Mutations at the interface between a nanobody and sigma factor sigV

The target was RNA polymerase sigma factor sigV from Sphingobacteriaceae: MPIENNNALDFKTFFLLYKDKVYKYAYLHLKEEPAAADLVQETFSRIWKKWAELDGNKNPQSYLYTIARNLVFDELRKQKVRFQFQATDIDQTKLVDNSNEEAIRFKDLERVYREAISKLPKARLEIFLLSKEEFLDNQEIADRLGISVNTVRDQLVKGNKFVRQYIIDHFEISIALLIFLNIF

The starting binder was a nanobody (VHH): QVQLQESGGGLVAAGGSLRLSCAASGNTFLLGAMGWYRQAPGKERELVASISRAGITYYADSVKGRFTISRDNAKNTVYLAMASLKPEDTAVYYCAASLSATLGWGGGFRNAVVYWGQGTQVTVSS

Predicted complex (target, then binder):
Amino acid sequence: MPIENNNALDFKTFFLLYKDKVYKYAYLHLKEEPAAADLVQETFSRIWKKWAELDGNKNPQSYLYTIARNLVFDELRKQKVRFQFQATDIDQTKLVDNSNEEAIRFKDLERVYREAISKLPKARLEIFLLSKEEFLDNQEIADRLGISVNTVRDQLVKGNKFVRQYIIDHFEISIALLIFLNIF
Amino acid sequence: QVQLQESGGGLVAAGGSLRLSCAASGNTFLLGAMGWYRQAPGKERELVASISRAGITYYADSVKGRFTISRDNAKNTVYLAMASLKPEDTAVYYCAASLSATLGWGGGFRNAVVYWGQGTQVTVSS
Repeated sequence: MPIENNNALDFKTFFLLYKDKVYKYAYLHLKEEPAAADLVQETFSRIWKKWAELDGNKNPQSYLYTIARNLVFDELRKQKVRFQFQATDIDQTKLVDNSNEEAIRFKDLERVYREAISKLPKARLEIFLLSKEEFLDNQEIADRLGISVNTVRDQLVKGNKFVRQYIIDHFEISIALLIFLNIF
Repeated sequence: QVQLQESGGGLVAAGGSLRLSCAASGNTFLLGAMGWYRQAPGKERELVASISRAGITYYADSVKGRFTISRDNAKNTVYLAMASLKPEDTAVYYCAASLSATLGWGGGFRNAVVYWGQGTQVTVSS
């Protein structure tokens, strides 16, 4: 009998492997247990709908975390709007909640982010992208690149510091800080 | 900037095979996922397959099991091996690339497709 790939069995294993990791990621950025729990549920619901298209991957964690990152971002925008509605002394930052104005500023943030990472040394950029865009942990990056985990950690500290400062220097701090600190 | 150049399209009989190539040039170290879209006459462009820098693949249901995407990071080239071709696979195939680990997927302010190739015609005759 030929060996068949069974995605339904693989999904249960994948869920168990990643459910706590996605929760930790969501809580790190959202700071609220009910929001993090809801995000985990929605994230796995969405990747399940596309699970067949991801067949053949041992570990499609980049798709999982891409969904989670986008949901965190959407929730932070909702919380910011809700906070501004309830707060009495929030002044100029409330003007940035216009949906068209937000879309324009996020497009500019993406441009500034691309500029920032293009200025990283090539070795640091590779490590940075594997962490931030492929969502590999430090040991996975170290194994992939044949370097020590301490080197990976050091490069990420330097990359994060540079990218954060570059965004702060080129973008209004309140919006960039929210996006950078909670999403990157 | 990044330029994407497709090759390998053409005319093939149903049941046949083709292999598309897409070579990236320019500031390719910024690229994340690469892959292929297709557009048949009168239809919207649709994602066919993609592969991330780390090698994570995606296949549309309509091509799964028949198409295989692969990537040579050293050459900045992505390949689409198409087997068991059907007349409904007839389309212009576009190479595409993003800066994230997904291609055209996930939404949000990270528009996943930032570079497009010019397209290569694939025609499958019955």

The site was largely helical. The binder's CDR1 lay against target Ile117 and Leu125, CDR2 met target Glu53, Tyr63 and Glu134, and CDR3 reached from target Tyr63 to Phe73 and Glu110. Residues are numbered sequentially along each chain, without an antibody scheme.

All structures and binding effects described here were computed, and none was measured. Each step mutated the baseline, the best design up to that point, and was compared with it.

Step 1. Against the baseline, p.Arg110Leu in CDR3 had the advantage in predicted binding. The arginine had formed salt bridges with target Glu110 and Glu133, but lay near the positive charge of target Arg69. Leucine instead rested against target Glu110 and Tyr113. Relief of repulsion and better nonpolar packing probably outweighed the lost salt bridges. The mutation was retained.

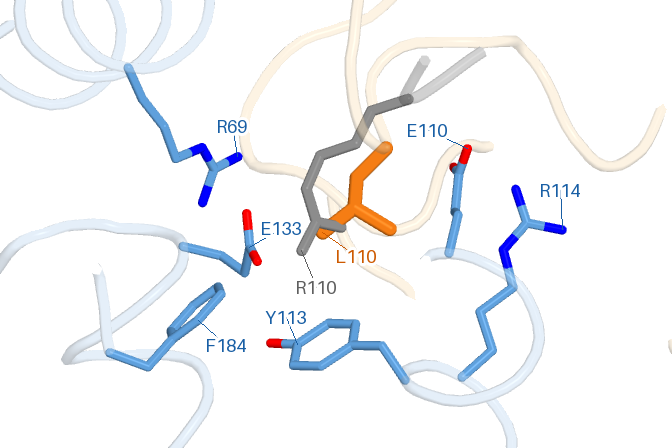
Binder p.Arg110Leu near target Arg69, Glu110, Tyr113 and Glu133, with the old side chain gray, the new one orange and target residues blue. Here and below, any dashes link polar atoms that lie close in one sampled model; a bond that most other predictions lack is treated as absent in the text.

Step 2. The combination of p.Ile56Tyr in CDR2 and p.Phe109Ser in CDR3 seemed to hurt predicted binding badly. Ile56 had touched target Pro60 and Tyr63, while Phe109 had sat among target Phe73, Glu110, Phe180 and Phe184. The variant could not be placed reliably and was discarded. Removing a ring from that aromatic cluster was a plausible cause, although the bulkier tyrosine may also have interfered.

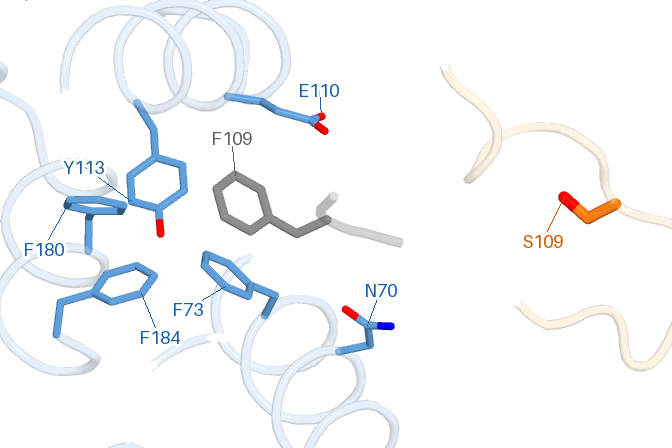
Binder p.Phe109Ser, overlaid on the earlier pose, among target Phe73, Phe180 and Phe184.

Step 3. With p.Tyr58Arg and p.Tyr59Lys in CDR2, predicted affinity improved. Arg58 preserved the packing against target Glu53, Leu54 and Tyr63 and added a salt bridge to Glu53, despite the nearby target Lys50. Lys59 kept the main-chain hydrogen bond to target Glu53. Elsewhere, binder Trp105 gained contact with target Thr66 and a hydrogen bond to the backbone of target Tyr63. Both mutations entered the baseline, their separate contributions unresolved by this step.

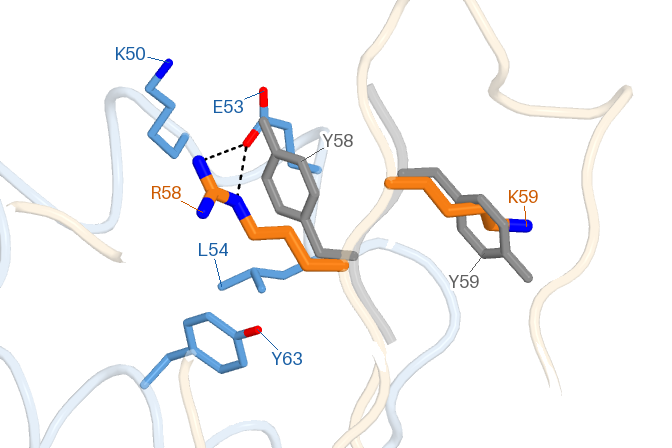
Binder p.Tyr58Arg and p.Tyr59Lys beside target Lys50, Glu53, Leu54 and Tyr63.

Step 4. Between the reversion p.Arg58Tyr and the baseline, the predicted advantage went to the baseline. Tyrosine packed against the same residues but offered target Glu53 a hydrogen bond in place of the salt bridge. Binder Lys64 also lost its salt bridge to target Asp55, and binder Trp105 its bond to target Tyr63. Arg58 stayed, its charge apparently suiting this acidic patch.

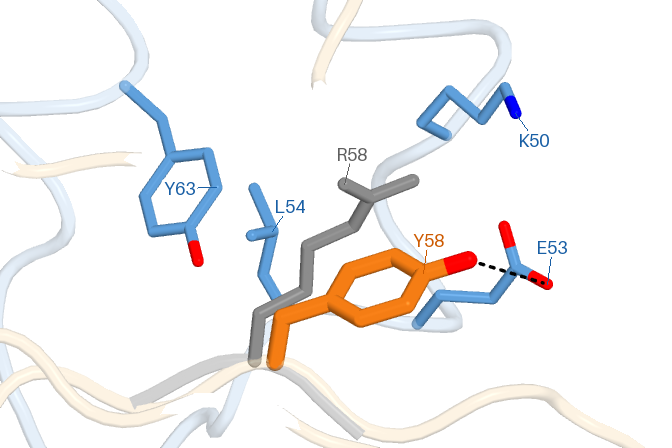
Binder p.Arg58Tyr beside target Lys50, Glu53, Leu54 and Tyr63.

Step 5. The p.Ile56Arg mutation appeared to hurt modelled binding severely. Isoleucine had lain against target Pro60 and Tyr63, whereas the variant adopted a different pose, with arginine touching target Pro34 and Ala35 and pairing with Asp38. A long, charged side chain probably fitted poorly against the two rings at the original site. The mutation was rejected.

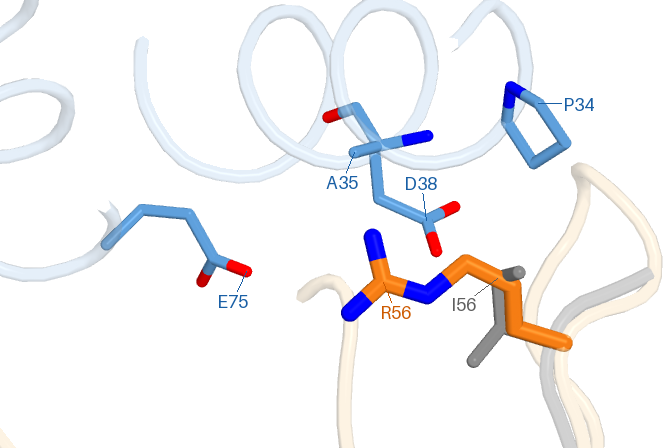
Binder p.Ile56Arg near target Pro34, Ala35 and Asp38, with the old binder overlaid on the new pose.

Step 6. After p.Phe29Tyr in CDR1 and p.Thr102Leu in CDR3, predicted affinity worsened sharply. Phe29 had contacted target Lys122 and Leu125, and Thr102 target Tyr63 and Thr66. No dependable complex emerged, so the added hydroxyl and the larger leucine both remained possible causes. Neither was kept.

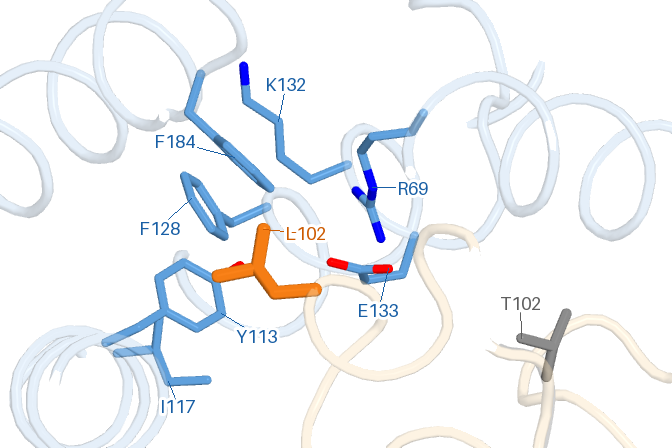
Binder p.Thr102Leu, overlaid on the earlier pose, with target Arg69, Tyr113, Phe128 and Glu133.

Step 7. Set against p.Ala101Trp with p.Asn111Tyr, both in CDR3, the baseline held a large predicted advantage and was retained. Ala101 had fitted against target Glu133 and Glu134, while Asn111 had only grazed target Thr66 and Asn70. The variant's position was uncertain, but two new aromatic side chains may have crowded the loop.

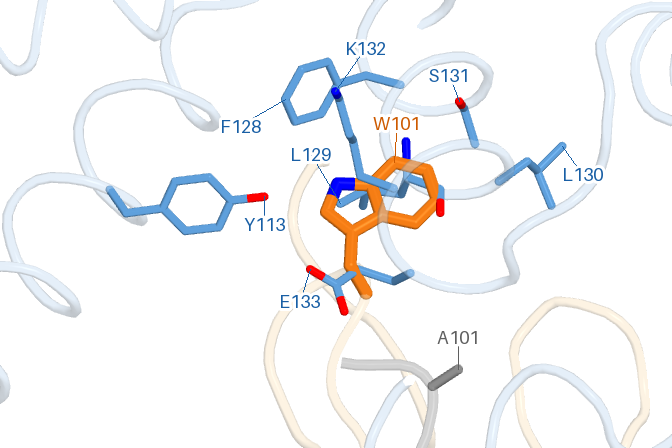
Binder p.Ala101Trp, overlaid on the earlier pose, near target Phe128, Leu129 and Glu133.

Step 8. Together, p.Gly55Thr and p.Ile56Val in CDR2 seemed to help predicted binding. Threonine, like glycine, merely brushed target Asn57, and valine maintained the packing against target Pro60 and Tyr63. These local contacts did not explain the gain. Binder Thr102, however, acquired contact with target Ser62 and a hydrogen bond to target Thr66, suggesting that the loops had settled differently. Both mutations were carried forward.

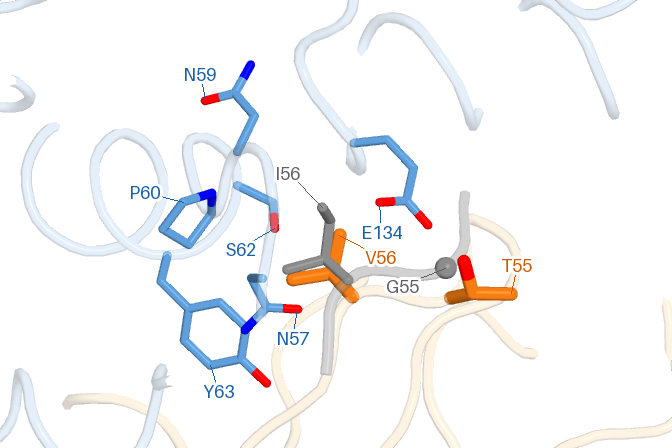
Binder p.Gly55Thr and p.Ile56Val beside target Asn57, Pro60 and Tyr63.

Step 9. With p.Phe29Thr in CDR1 and p.Leu103Ile in CDR3, computed affinity worsened. Phenylalanine's packing against target Lys122 and Leu125 gave way to glancing contact with Leu125 and Leu129, and binder residue 103 lost its faint touch on target Tyr63. Binder Thr102 also surrendered its recent gains. Threonine may have been too short to replace the ring, though its effect was not isolated. The pair was dropped.

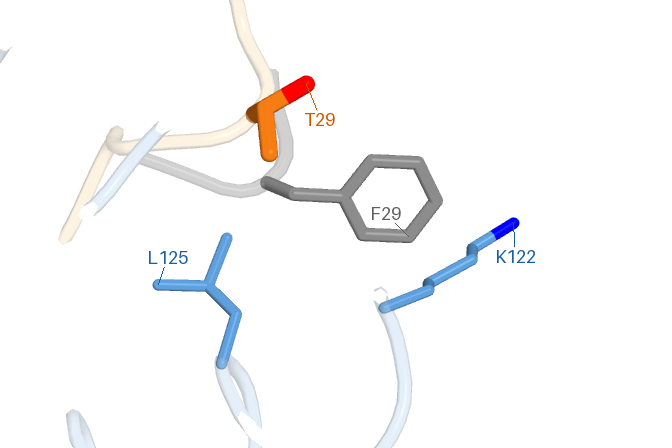
Binder p.Phe29Thr beside target Lys122 and Leu125.

Step 10. When p.Arg58Tyr was compared with the updated baseline, the predicted advantage lay heavily with the baseline. The salt bridge to target Glu53 again became a hydrogen bond, and this time packing against target Tyr63 disappeared. Binder Thr57 and Thr102 lost their hydrogen bonds to target Asn57 and Thr66, respectively. New bonds to target Ala52 and Glu53 elsewhere apparently did not compensate, and arginine remained.

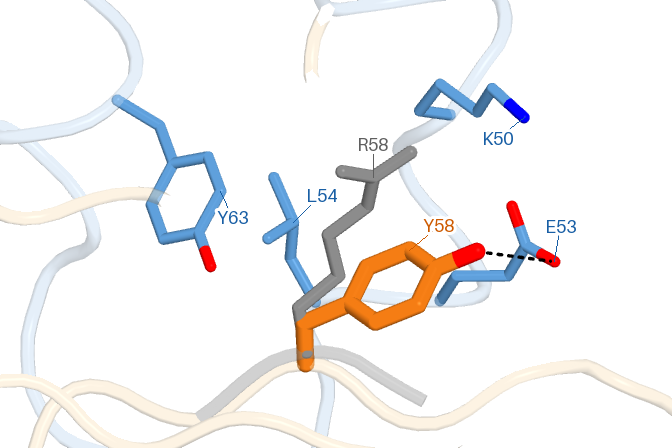
Binder p.Arg58Tyr with target Lys50, Glu53, Leu54 and Tyr63.

Step 11. The reversion p.Leu110Arg appeared to hurt predicted binding greatly. Leucine had nestled against target Glu110, Tyr113 and Phe184, and restoring arginine left no trustworthy pose. As in the first step, a positive charge seemed ill suited to the neighborhood of target Arg69. Leucine was kept.

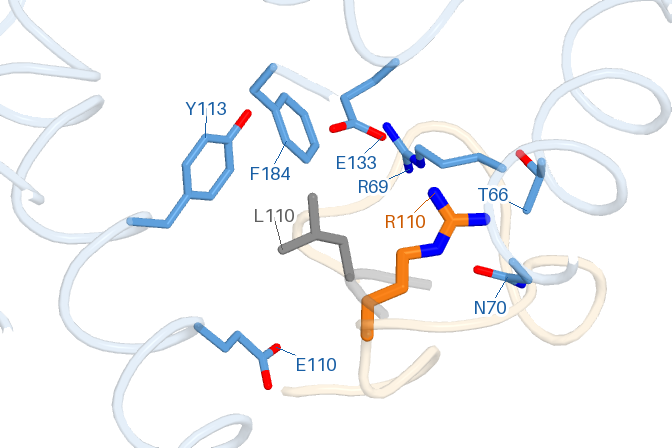
Binder p.Leu110Arg, overlaid on the earlier pose, near target Arg69, Glu110, Tyr113 and Phe184.

Step 12. After p.Ser100Ala in CDR3, expected affinity fell steeply. Serine had made only marginal contact with target Arg69 and Glu133, yet without its hydroxyl the binder had no well-defined placement. The contacts did not account for so large an effect, though the hydroxyl may have supported the loop's shape. The baseline stood.

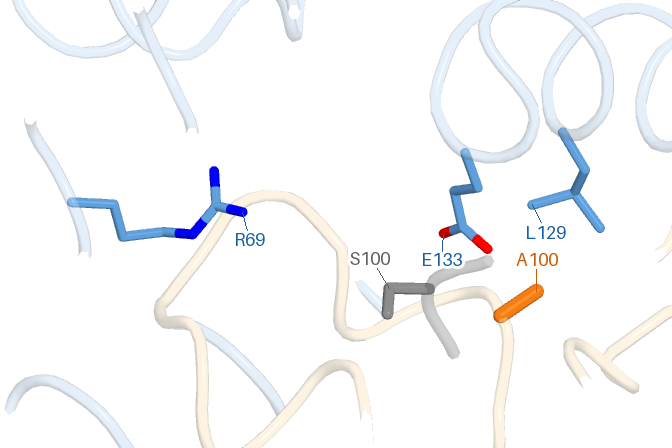
Binder p.Ser100Ala near target Arg69, Leu129 and Glu133.

Step 13. In the comparison with p.Thr102Ser, predicted binding favored the baseline. Serine kept the hydrogen bond to target Thr66 and the packing against Tyr63 and Thr66, but no longer reached target Ser62. Threonine was retained, its methyl group probably supplying useful packing.

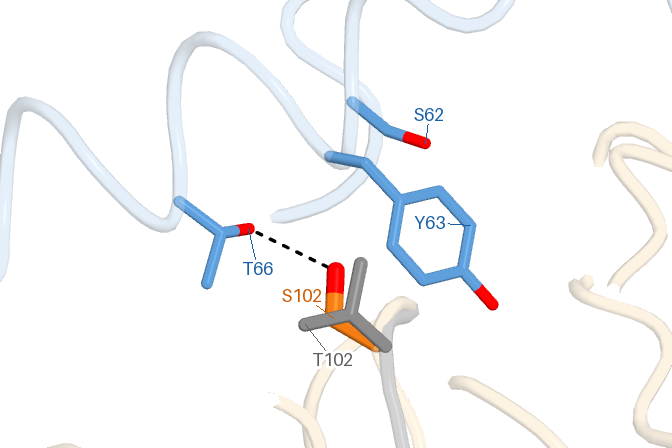
Binder p.Thr102Ser beside target Ser62, Tyr63 and Thr66.

Step 14. Pairing p.Arg53Thr in CDR2 with p.Val114Leu in CDR3 seemed to hurt computed binding severely. Arg53 had bonded to target Arg144 through its own backbone, and Val114 had skimmed target Glu110 and Arg114. Neither contact obviously required the original side chain, so the absence of a credible pose went unexplained. Both mutations were discarded.

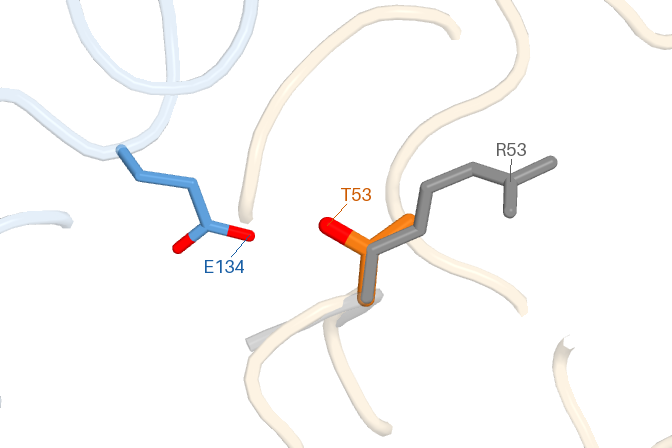
Binder p.Arg53Thr, overlaid on the earlier pose, near target Glu134.

Step 15. With p.Thr102Ser and p.Leu110Ile, predicted affinity worsened greatly. Thr102 had engaged target Ser62, Tyr63 and Thr66, and Leu110 target Glu110, Tyr113 and Phe184, but the variant's contacts could not be established. Serine alone had cost less, which suggested that isoleucine, branching closer to the backbone, added a penalty in this combination. The pair was rejected.

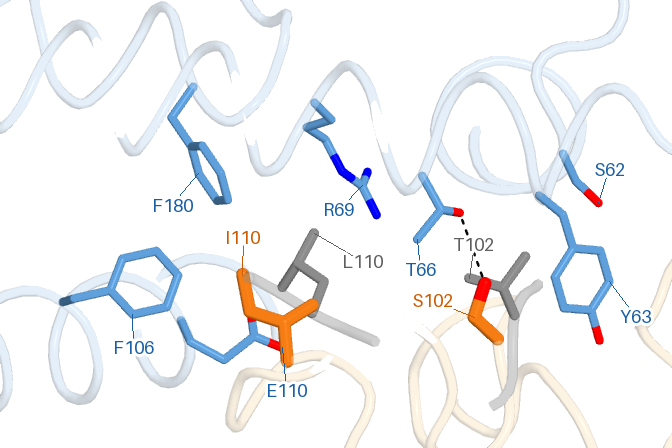
Binder p.Thr102Ser and p.Leu110Ile with target Ser62, Tyr63, Thr66, Arg69 and Glu110.

Step 16. Against p.Ala101Ser with p.Trp105Leu in CDR3, the baseline had a wide predicted advantage and remained in place. Serine exchanged packing against target Glu134 for hydrogen bonds to target Thr66 and the Glu133 backbone. Leucine still touched target Tyr63, Thr66 and Ile67, but lacked tryptophan's contact with Lys50 and its bond to the Tyr63 backbone. Binder Ser50 also lost its bond to that tyrosine. Losing the broad indole was a plausible cause, although the two mutations were not separated.

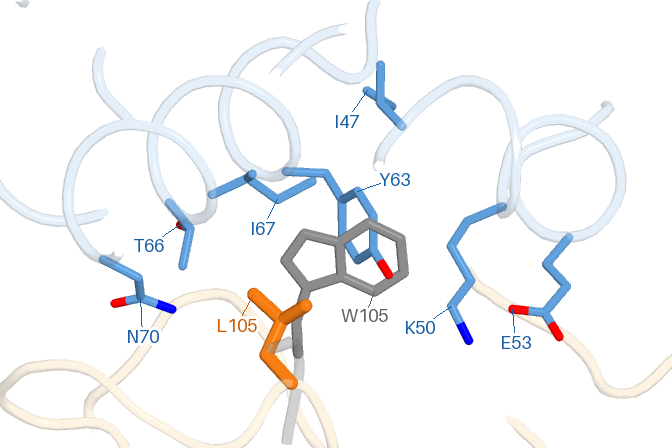
Binder p.Trp105Leu among target Lys50, Tyr63, Thr66 and Ile67.

Step 17. The p.Leu110Thr mutation appeared to hurt modelled binding badly. Threonine formed a hydrogen bond with target Arg69 but gave up the packing against target Glu110, Tyr113 and Phe184, while binder Phe109 lost touch with target Leu109. A polar bond seemed a poor substitute for leucine's nonpolar reach, and the baseline was unchanged.

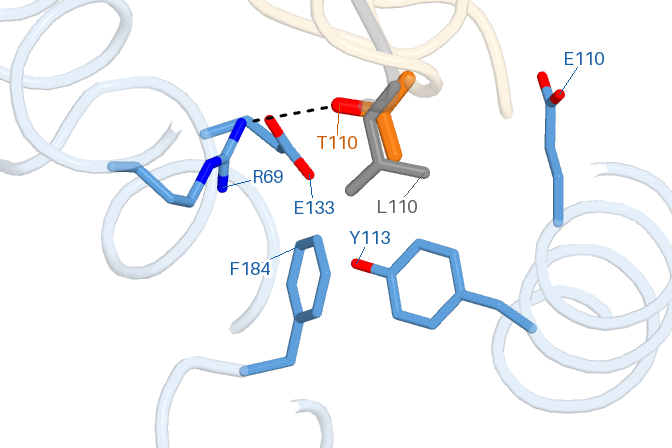
Binder p.Leu110Thr near target Arg69, Glu110, Tyr113 and Phe184.

Step 18. After p.Ser100Leu and p.Gly108Val in CDR3, predicted affinity dropped sharply. Ser100 had scarcely touched target Arg69 and Glu133, and Gly108 only just reached target Asn70. The variant found no convincing orientation, perhaps because of added bulk or the loss of glycine's backbone freedom. Neither mutation was adopted.

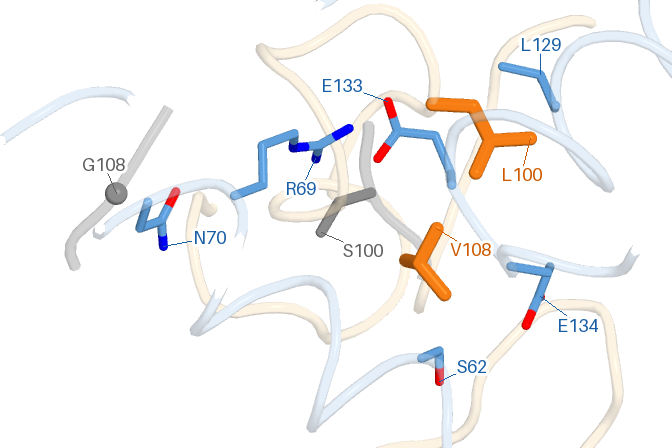
Binder p.Ser100Leu and p.Gly108Val, overlaid on the earlier pose, near target Arg69, Asn70 and Glu133.

The best design was that of step 8, which carried p.Gly55Thr, p.Ile56Val, p.Tyr58Arg, p.Tyr59Lys and p.Arg110Leu. It was predicted to bind far better than the starting nanobody, through a confidently modelled interface.

Its sequence was: QVQLQESGGGLVAAGGSLRLSCAASGNTFLLGAMGWYRQAPGKERELVASISRATVTRKADSVKGRFTISRDNAKNTVYLAMASLKPEDTAVYYCAASLSATLGWGGGFLNAVVYWGQGTQVTVSS

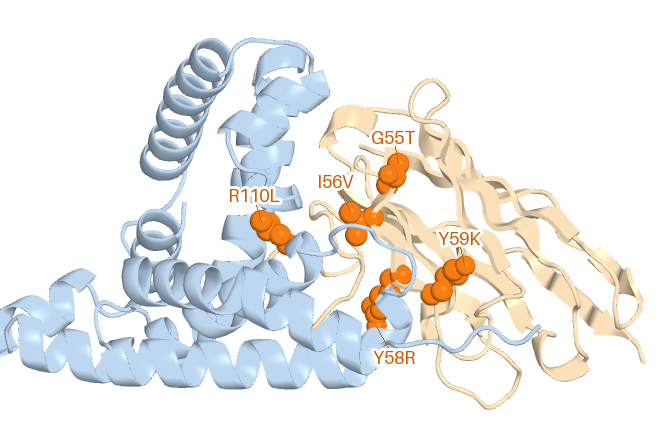
The final complex, with the target pale blue, the binder pale orange and side chains differing from the start as orange spheres.

Overall, the predictions favored leucine at binder position 110, against target Tyr113 and Phe184, and arginine at 58, paired with target Glu53. They also favored threonine at 102, which both packed and hydrogen-bonded at target Thr66, and serine at 100, despite its sparse contacts. Single mutations supported each of these choices. With less certainty, since the evidence came mostly from paired mutations, they favored a compact aliphatic residue at 56 against target Pro60 and Tyr63, small residues at 101 and 108, and the binder's aromatic Phe29, Trp105 and Phe109 against target Leu125, Tyr63 and Phe73, respectively. They disfavored arginine at binder positions 56 and 110, tyrosine at 58, extra bulk at the small CDR3 residues, and trading nonpolar packing at 110 for a polar bond.